Client: The target is an HTH iclR-type domain-containing protein from Streptosporangiaceae: MAMSEERSPDVQALSDADTRVYEAVAGLAVDGRTATVEEVVQATALPEDAVRRSVATLAEAGWLEEDGGAYALGPHDWGVDR

The starting nanobody, numbered sequentially along its chain, is: QVQLQESGGGLVQPGGSLRLSCAASGFTFSYYEMNWVRQAPEKGLEWVSAIFLLGGIPYYKDSVKGRFTVSRDNAKNTLYLQMNSLKPEDAAQYYCAKLELTYEGPKYYRGQGTQVTVSS

Backbone model:
């Protein structure tokens, strides 16, 4: 307890590809839009298969919510210091 | 340890301006999306603005577009919010937030905030 050290993250950081996919969806979300896989492919220049795997992974992790074949931002935990 | 310290809040009249700053430490600032969020007495936390990655594209809530400008100085580990044409509805505690980019989901780390008050 008294021997606290600088903490490393205890969790796995998003890959570069998953970060780019998240940012593409977030960019559309701030304009009130959902993002299709095609729109994310165009925004990221990633292969379609990579985008499909990424949005599925991000939705499972809570970053995204799927809505009828499109993706929006998932809920955020604004109370991070609990 | 992530640390965020907001400053620059205060009391202004409607139509006035303020510039908020957020000093960041404990992480590689340039690798992260940074956000401004705010909390008014009658509302929960409300997202205001984001600026993505190294020198990235700023994004804004519709009600602040054209009035607020987010920017970052990665050499100084500092996030800024220039607020012009302030309205009473902008009064809130403003927080700088780092988005945690992990597979455990979307979470934010934020500072203690700085108060913006808009009244005549």
């Amino acid at each position: 307890m008294a021997m606290s050290e600088e903490r490393s993250p205890d969790v796995q950081a998003l890959s570069d590809a998953d970060t780019r996919v998240y940012e593409a969806v977030a960019g559309l979300a701030v304009d009130g839009r959902t993002a299709t896989v095609e729109e994310v492919v165009q925004a990221t220049a990633l292969p379609e298969d990579a985008v499909r795997r990424s949005v599925a992974t991000l939705a499972e992790a809570g970053w995204l919510e799927e809505d009828g074949g499109a993706y929006a931002l998932g809920p955020h935990d604004w109370g991070v210091d609990r | 340890q992530v640390q965020l310290q907001e400053s620059g809040g205060g009391l202004v009249q409607p139509g006035g301006s303020l510039r908020l700053s957020c000093a960041a430490s404990g992480f590689t600032f340039s690798y992260y999306e940074m956000n401004w969020v705010r909390q008014a007495p009658e509302k929960g936390l409300e997202w205001v603005s984001a600026i993505f990655l190294l020198g990235g594209i700023p994004y804004y809530k519709d009600s602040v577009k054209g009035r607020f400008t987010v920017s970052r100085d990665n050499a100084k580990n500092t996030l800024y919010l220039q607020m012009n044409s302030l309205k009473p509805e902008d009064a809130a505690q403003y927080y700088c937030a780092k988005l945690e980019l992990t597979y455990e989901g979307p979470k934010y780390y934020r500072g203690q905030g700085t108060q913006v008050t808009v009244s005549s």

Consultant: All structures and binding effects discussed here are predictions, not measurements.

Client: The first design is Tyr59→Phe + Tyr109→Arg. The binder's Tyr59, in CDR2, rests against target Val30; its Tyr109, in CDR3, has no consistent contact. True or false: predicted binding weakens.

Consultant: True, it is predicted to bind less well. No reliable pose emerges to show which substitution is responsible, and the starting design stays.

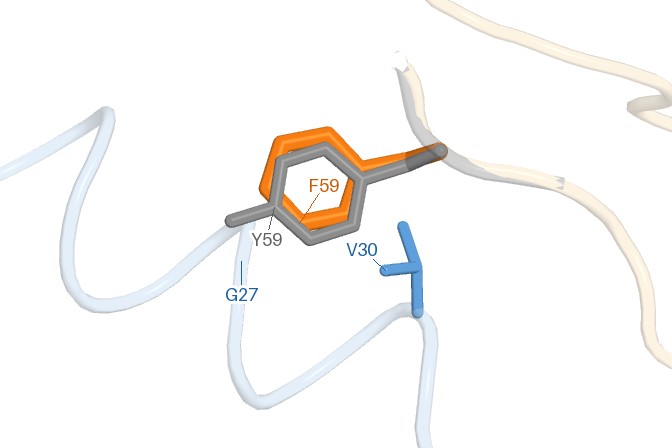
Tyr59→Phe overlaid on the earlier pose near target Gly27 and Val30, with the old side chain gray, the new orange and target residues blue. Dashes in these pictures mark polar contacts in a single prediction; the text follows the consensus of the predictions, so the two can differ.

Client: Rate Leu53→Gln + Gly55→Ser in CDR2: helps, hurts or neutral? Leu53 lies against target Glu23; Gly55 has no regular partner.

Consultant: It helps predicted binding, and both substitutions carry forward. Gln53 loses the contact and Ser55 only grazes Glu23, so the contacts hardly explain the gain.

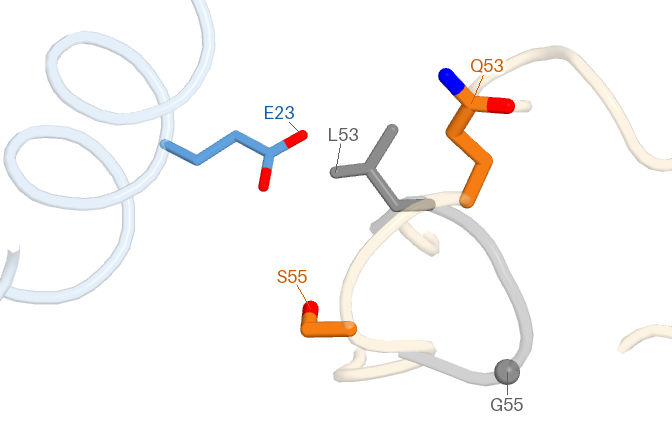
Leu53→Gln + Gly55→Ser beside target Glu23.

Client: In CDR3, Thr102 touches target Val11, Gln12 and Ala13 and has a backbone hydrogen bond to Trp63; Gly105 brushes target Ala61 and Trp63. Does Thr102→Ser + Gly105→Glu reduce affinity?

Consultant: Yes, predicted affinity falls far below the best design so far. Ser102 keeps only the hydrogen bond, and Glu105 finds no partner. Either substitution could be responsible.

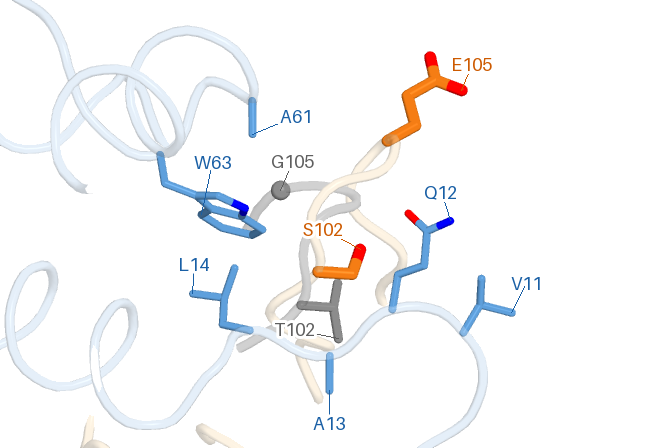
Thr102→Ser + Gly105→Glu with target Val11 through Leu14, Ala61 and Trp63.

Client: Next is Glu33→Lys + Tyr108→Val. Glu33, in CDR1, grazes target Tyr22; Tyr108, in CDR3, leans on target Trp78 and hydrogen-bonds to its backbone. True or false: binding suffers.

Consultant: True, predicted binding is much weaker, with no dependable pose. The charge reversal, the lost ring or both could matter.

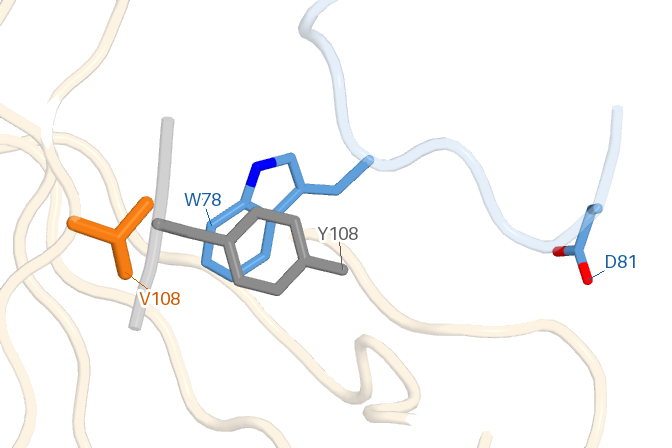
Tyr108→Val near target Trp78 and Asp81.

Client: How do you rate Tyr59→Val? In the best design so far, Tyr59 covers target Ala26 and Gly27.

Consultant: It hurts predicted binding badly. Valine scarcely reaches either residue. These small helix residues probably leave a flat patch that suits a long aromatic side chain.

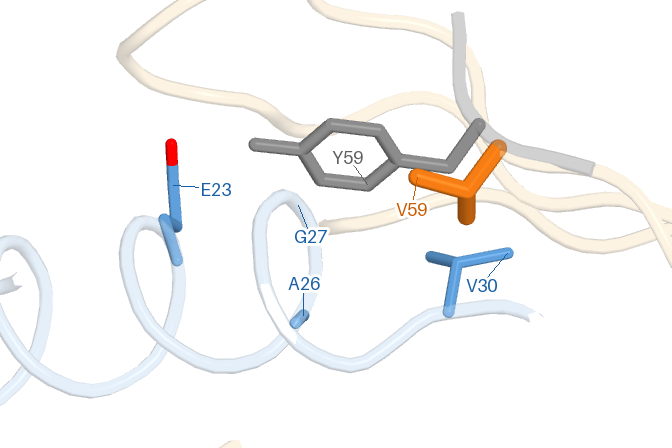
Tyr59→Val facing target Glu23, Ala26, Gly27 and Val30.

Client: Does Ser55→Arg reduce affinity? Ser55 lightly touches target Glu23.

Consultant: Yes, computed affinity decreases. Despite the opposite charges, arginine forms no lasting contact, and the pose shifts. It may be too long for this spot.

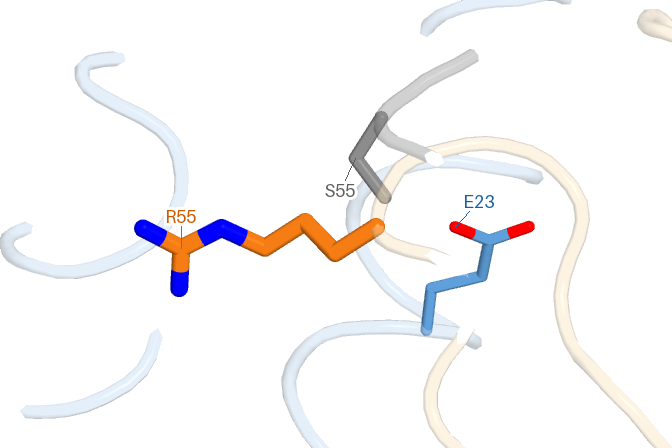
Ser55→Arg near target Glu23.

Client: Leu101, in CDR3, pairs backbones with target Leu14 and nestles against Leu14, Tyr22 and Trp63. True or false: Leu101→Ile weakens binding.

Consultant: True, it is modelled to bind far less well. The backbone pairing survives, but the Tyr22 contact goes, and binder Tyr103 and Glu104 lose packing against target Gln12 and Val11. Branching nearer the backbone probably disturbs the loop's fit.

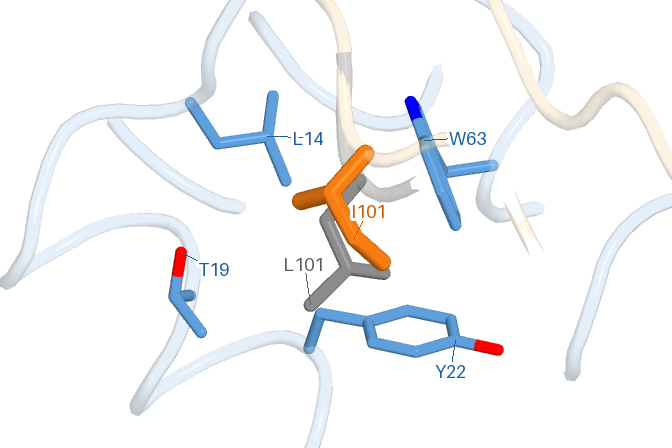
Leu101→Ile among target Leu14, Thr19, Tyr22 and Trp63.

Client: Rate Thr102→Ser alone. Again, Thr102 meets target Val11 through Ala13 and bonds to Trp63.

Consultant: It helps in the predictions and carries forward. Serine retains the Val11 contact and backbone bond, while binder Pro106 gains packing against target Gly62. A smaller residue may let the loop settle. This also implicates Gly105→Glu in the earlier pair's loss.

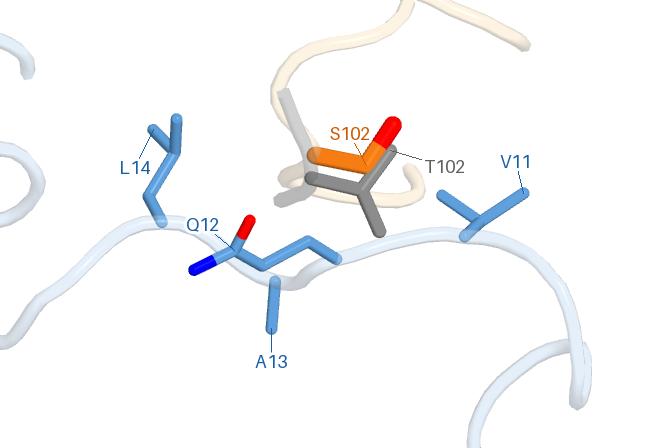
Thr102→Ser alongside target Val11, Gln12, Ala13 and Leu14.

Client: Does Glu104→Trp + Gly105→Phe lower affinity? In CDR3, Glu104 rests on target Val11, and Gly105 skims target Ala61 and Trp63.

Consultant: Yes, expected affinity drops steeply, and no convincing pose remains. Two bulky rings may crowd this turn, though their effects cannot be separated.

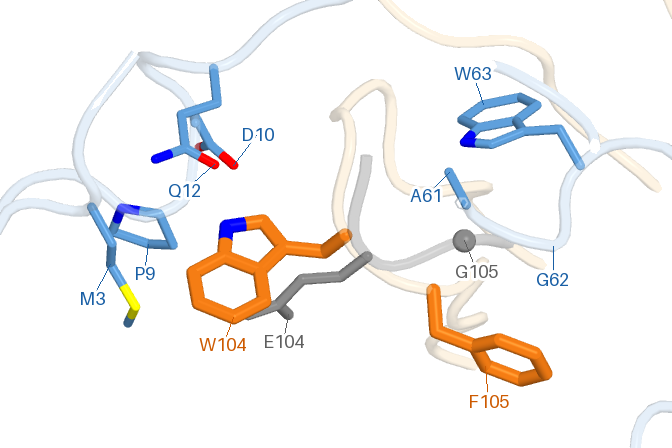
Glu104→Trp + Gly105→Phe near target Pro9, Asp10, Ala61 and Trp63.

Client: Tyr31, in CDR1, contacts target Met3 and Glu6, while Glu104 meets target Val11. True or false: Tyr31→Met + Glu104→Pro binds less well.

Consultant: True, by a wide predicted margin. Met31 disengages, and Pro104 makes only glancing contacts. Hydrogen bonds from binder Glu33 to target Tyr22 and binder Tyr103 to the target's Ser15 backbone also disappear. Lost aromatic packing or proline's rigidity could be responsible.

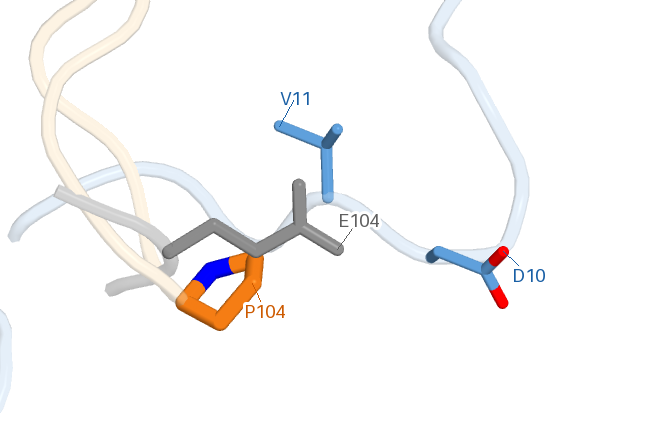
Glu104→Pro beside target Asp10 and Val11.

Client: Rate Tyr103→Gly. This CDR3 tyrosine sits against target Gln12, Ala13, Leu14, Asp18 and Thr57, hydrogen-bonding to Asp18 and the backbones of Gln12 and Ser15.

Consultant: It hurts predicted binding severely, leaving no trustworthy pose. Glycine removes both the ring and its hydroxyl, which probably anchor the loop together.

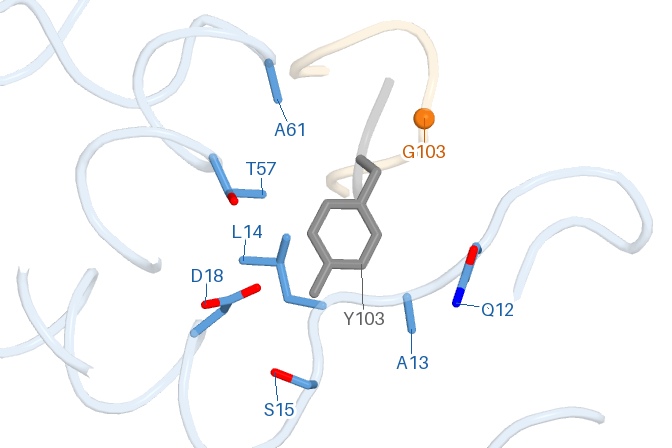
Tyr103→Gly overlaid on the earlier pose, with target Gln12 through Ser15, Asp18 and Thr57.

Client: Does Gly105→Pro reduce affinity? Gly105 only just reaches target Ala61 and Trp63.

Consultant: Yes, modelled affinity falls sharply, and the pose is uncertain. Together with the glutamate and phenylalanine designs, this suggests the turn needs glycine's small size or backbone freedom.

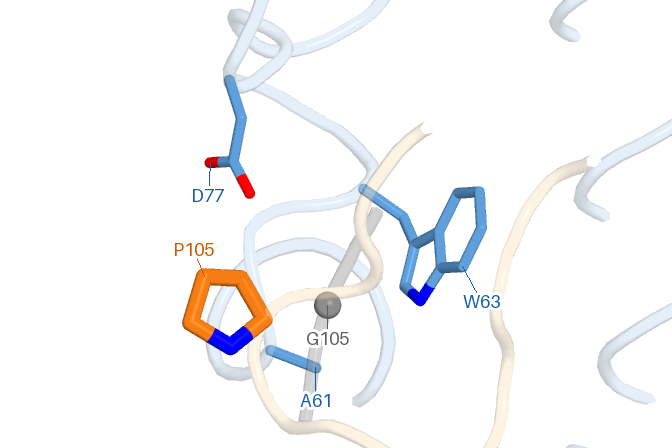
Gly105→Pro overlaid on the earlier pose near target Ala61, Trp63 and Asp77.

Client: Gln53 brushes target Thr19 and Glu23. True or false: Gln53→Leu, restoring the starting residue, weakens binding.

Consultant: False; it is predicted to bind better and becomes the best design so far. Binder Leu53 and Ser55 gain backbone hydrogen bonds to target Glu23, and binder Phe52 reaches target Gly27. Leucine may seat CDR2 better, which suggests Ser55 supplied the earlier pair's benefit.

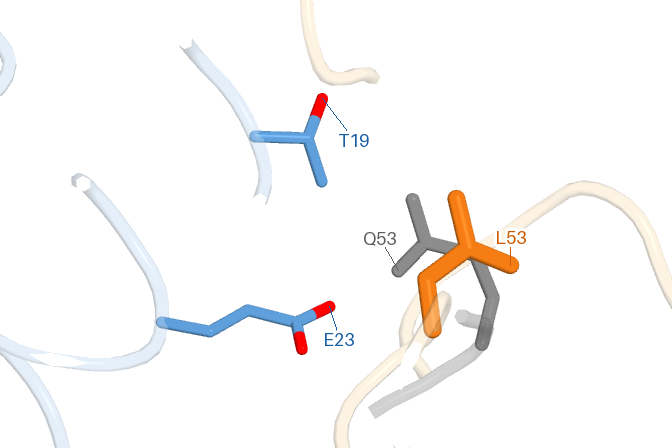
Gln53→Leu near target Thr19 and Glu23.

Client: Does Glu33→Ile help, hurt or change nothing? Glu33 now hydrogen-bonds to target Tyr22.

Consultant: It greatly hurts computed binding. Isoleucine touches Tyr22 but cannot accept a hydrogen bond, and binder Ser55 loses one to target Glu23. A polar partner for the tyrosine's hydroxyl seems preferable to packing alone.

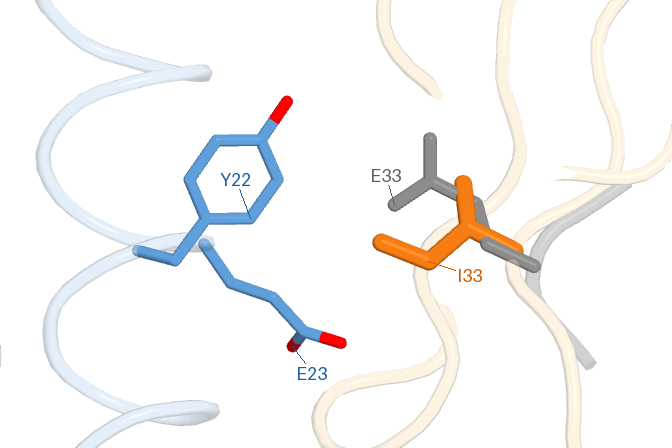
Glu33→Ile with target Tyr22 and Glu23.

Client: Does Leu53→Asp reduce affinity? The backbone of Leu53 bonds to target Glu23.

Consultant: Yes, predicted affinity decreases greatly. Aspartate puts a negative charge beside Glu23, and binder positions 53 through 55 lose their backbone bonds to it. Repulsion is the likely cause.

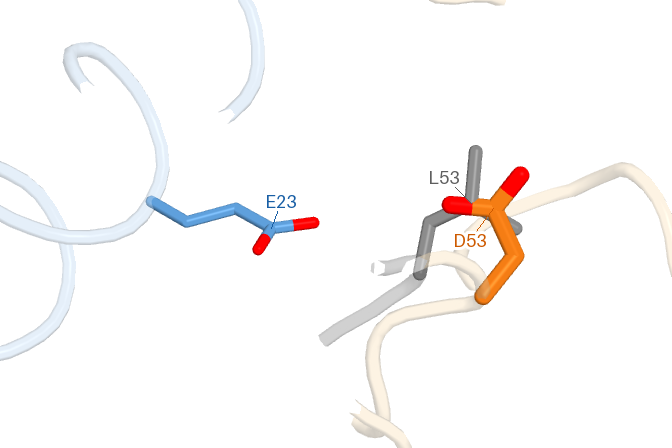
Leu53→Asp beside target Glu23.

Client: Asn35, in CDR1, grazes target Trp78; Phe52, in CDR2, spans target Glu23, Ala26 and Gly27. True or false: Asn35→Asp + Phe52→Leu binds less well.

Consultant: True, predicted binding is weaker. Asp35 still grazes Trp78, Leu52 misses Gly27, and binder framework residues Lys61 and Asp62 lose bonds to target Asp31. Reduced helix coverage may matter, but so may the added charge.

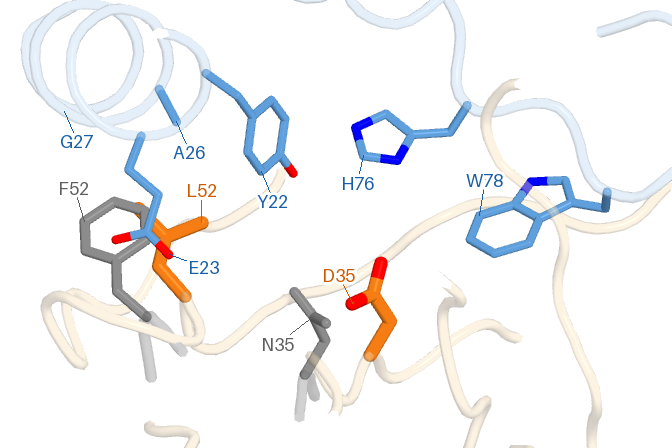
Asn35→Asp + Phe52→Leu with target Glu23, Ala26, Gly27 and Trp78.

Client: Rate Ser102→Asn + Tyr108→Gly. Ser102 has its backbone bond to target Trp63; Tyr108 lies against target His76 and Trp78, hydrogen-bonding to His76.

Consultant: It is roughly neutral for predicted binding, so neither substitution is kept. Asn102 retains the bond and touches target Val11, Gly108 pairs backbones with target Asp77, and binder Leu99 picks up His76 and Trp78. These contacts may offset the missing ring.

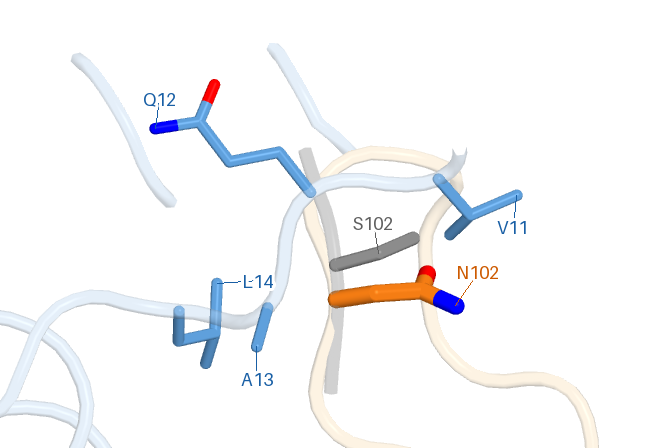
Ser102→Asn alongside target Val11 through Leu14.

Client: Which design ranks highest overall?

Consultant: The one carrying Gly55→Ser + Thr102→Ser, predicted to bind far better than the start: QVQLQESGGGLVQPGGSLRLSCAASGFTFSYYEMNWVRQAPEKGLEWVSAIFLLSGIPYYKDSVKGRFTVSRDNAKNTLYLQMNSLKPEDAAQYYCAKLELSYEGPKYYRGQGTQVTVSS

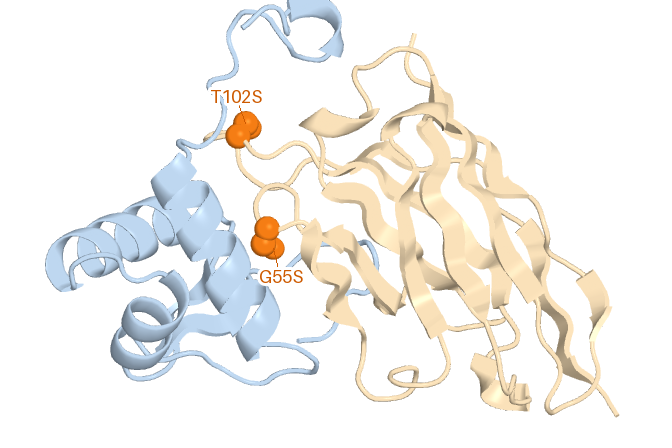
The whole complex, with the target pale blue, the binder pale orange and its substituted Ser55 and Ser102 side chains as orange spheres.

Client: What does this target want from a binder?

Consultant: The predictions favor a CDR3 that pairs backbones with target Gln12 and Leu14, with leucine at 101 for hydrophobic packing, serine at 102, tyrosine at 103 for packing and hydrogen bonds, and glycine at 105.

Along the target helix bearing Tyr22 through Gly27, they favor a hydrogen-bond acceptor at binder position 33, leucine at 53, a small polar residue at 55, tyrosine at 59 and probably phenylalanine at 52. Binder framework residues Val37, Leu45 and Trp47 give target Trp78 a hydrophobic surface, though no substitution tests them, while the ring at 108 appears dispensable in at least one combination.

They disfavor negative charge beside target Glu23 and, on the binder, arginine at 55, side chains branched near the backbone at 33, 59 or 101, removing the ring at 103, and bulk or rigidity at 105.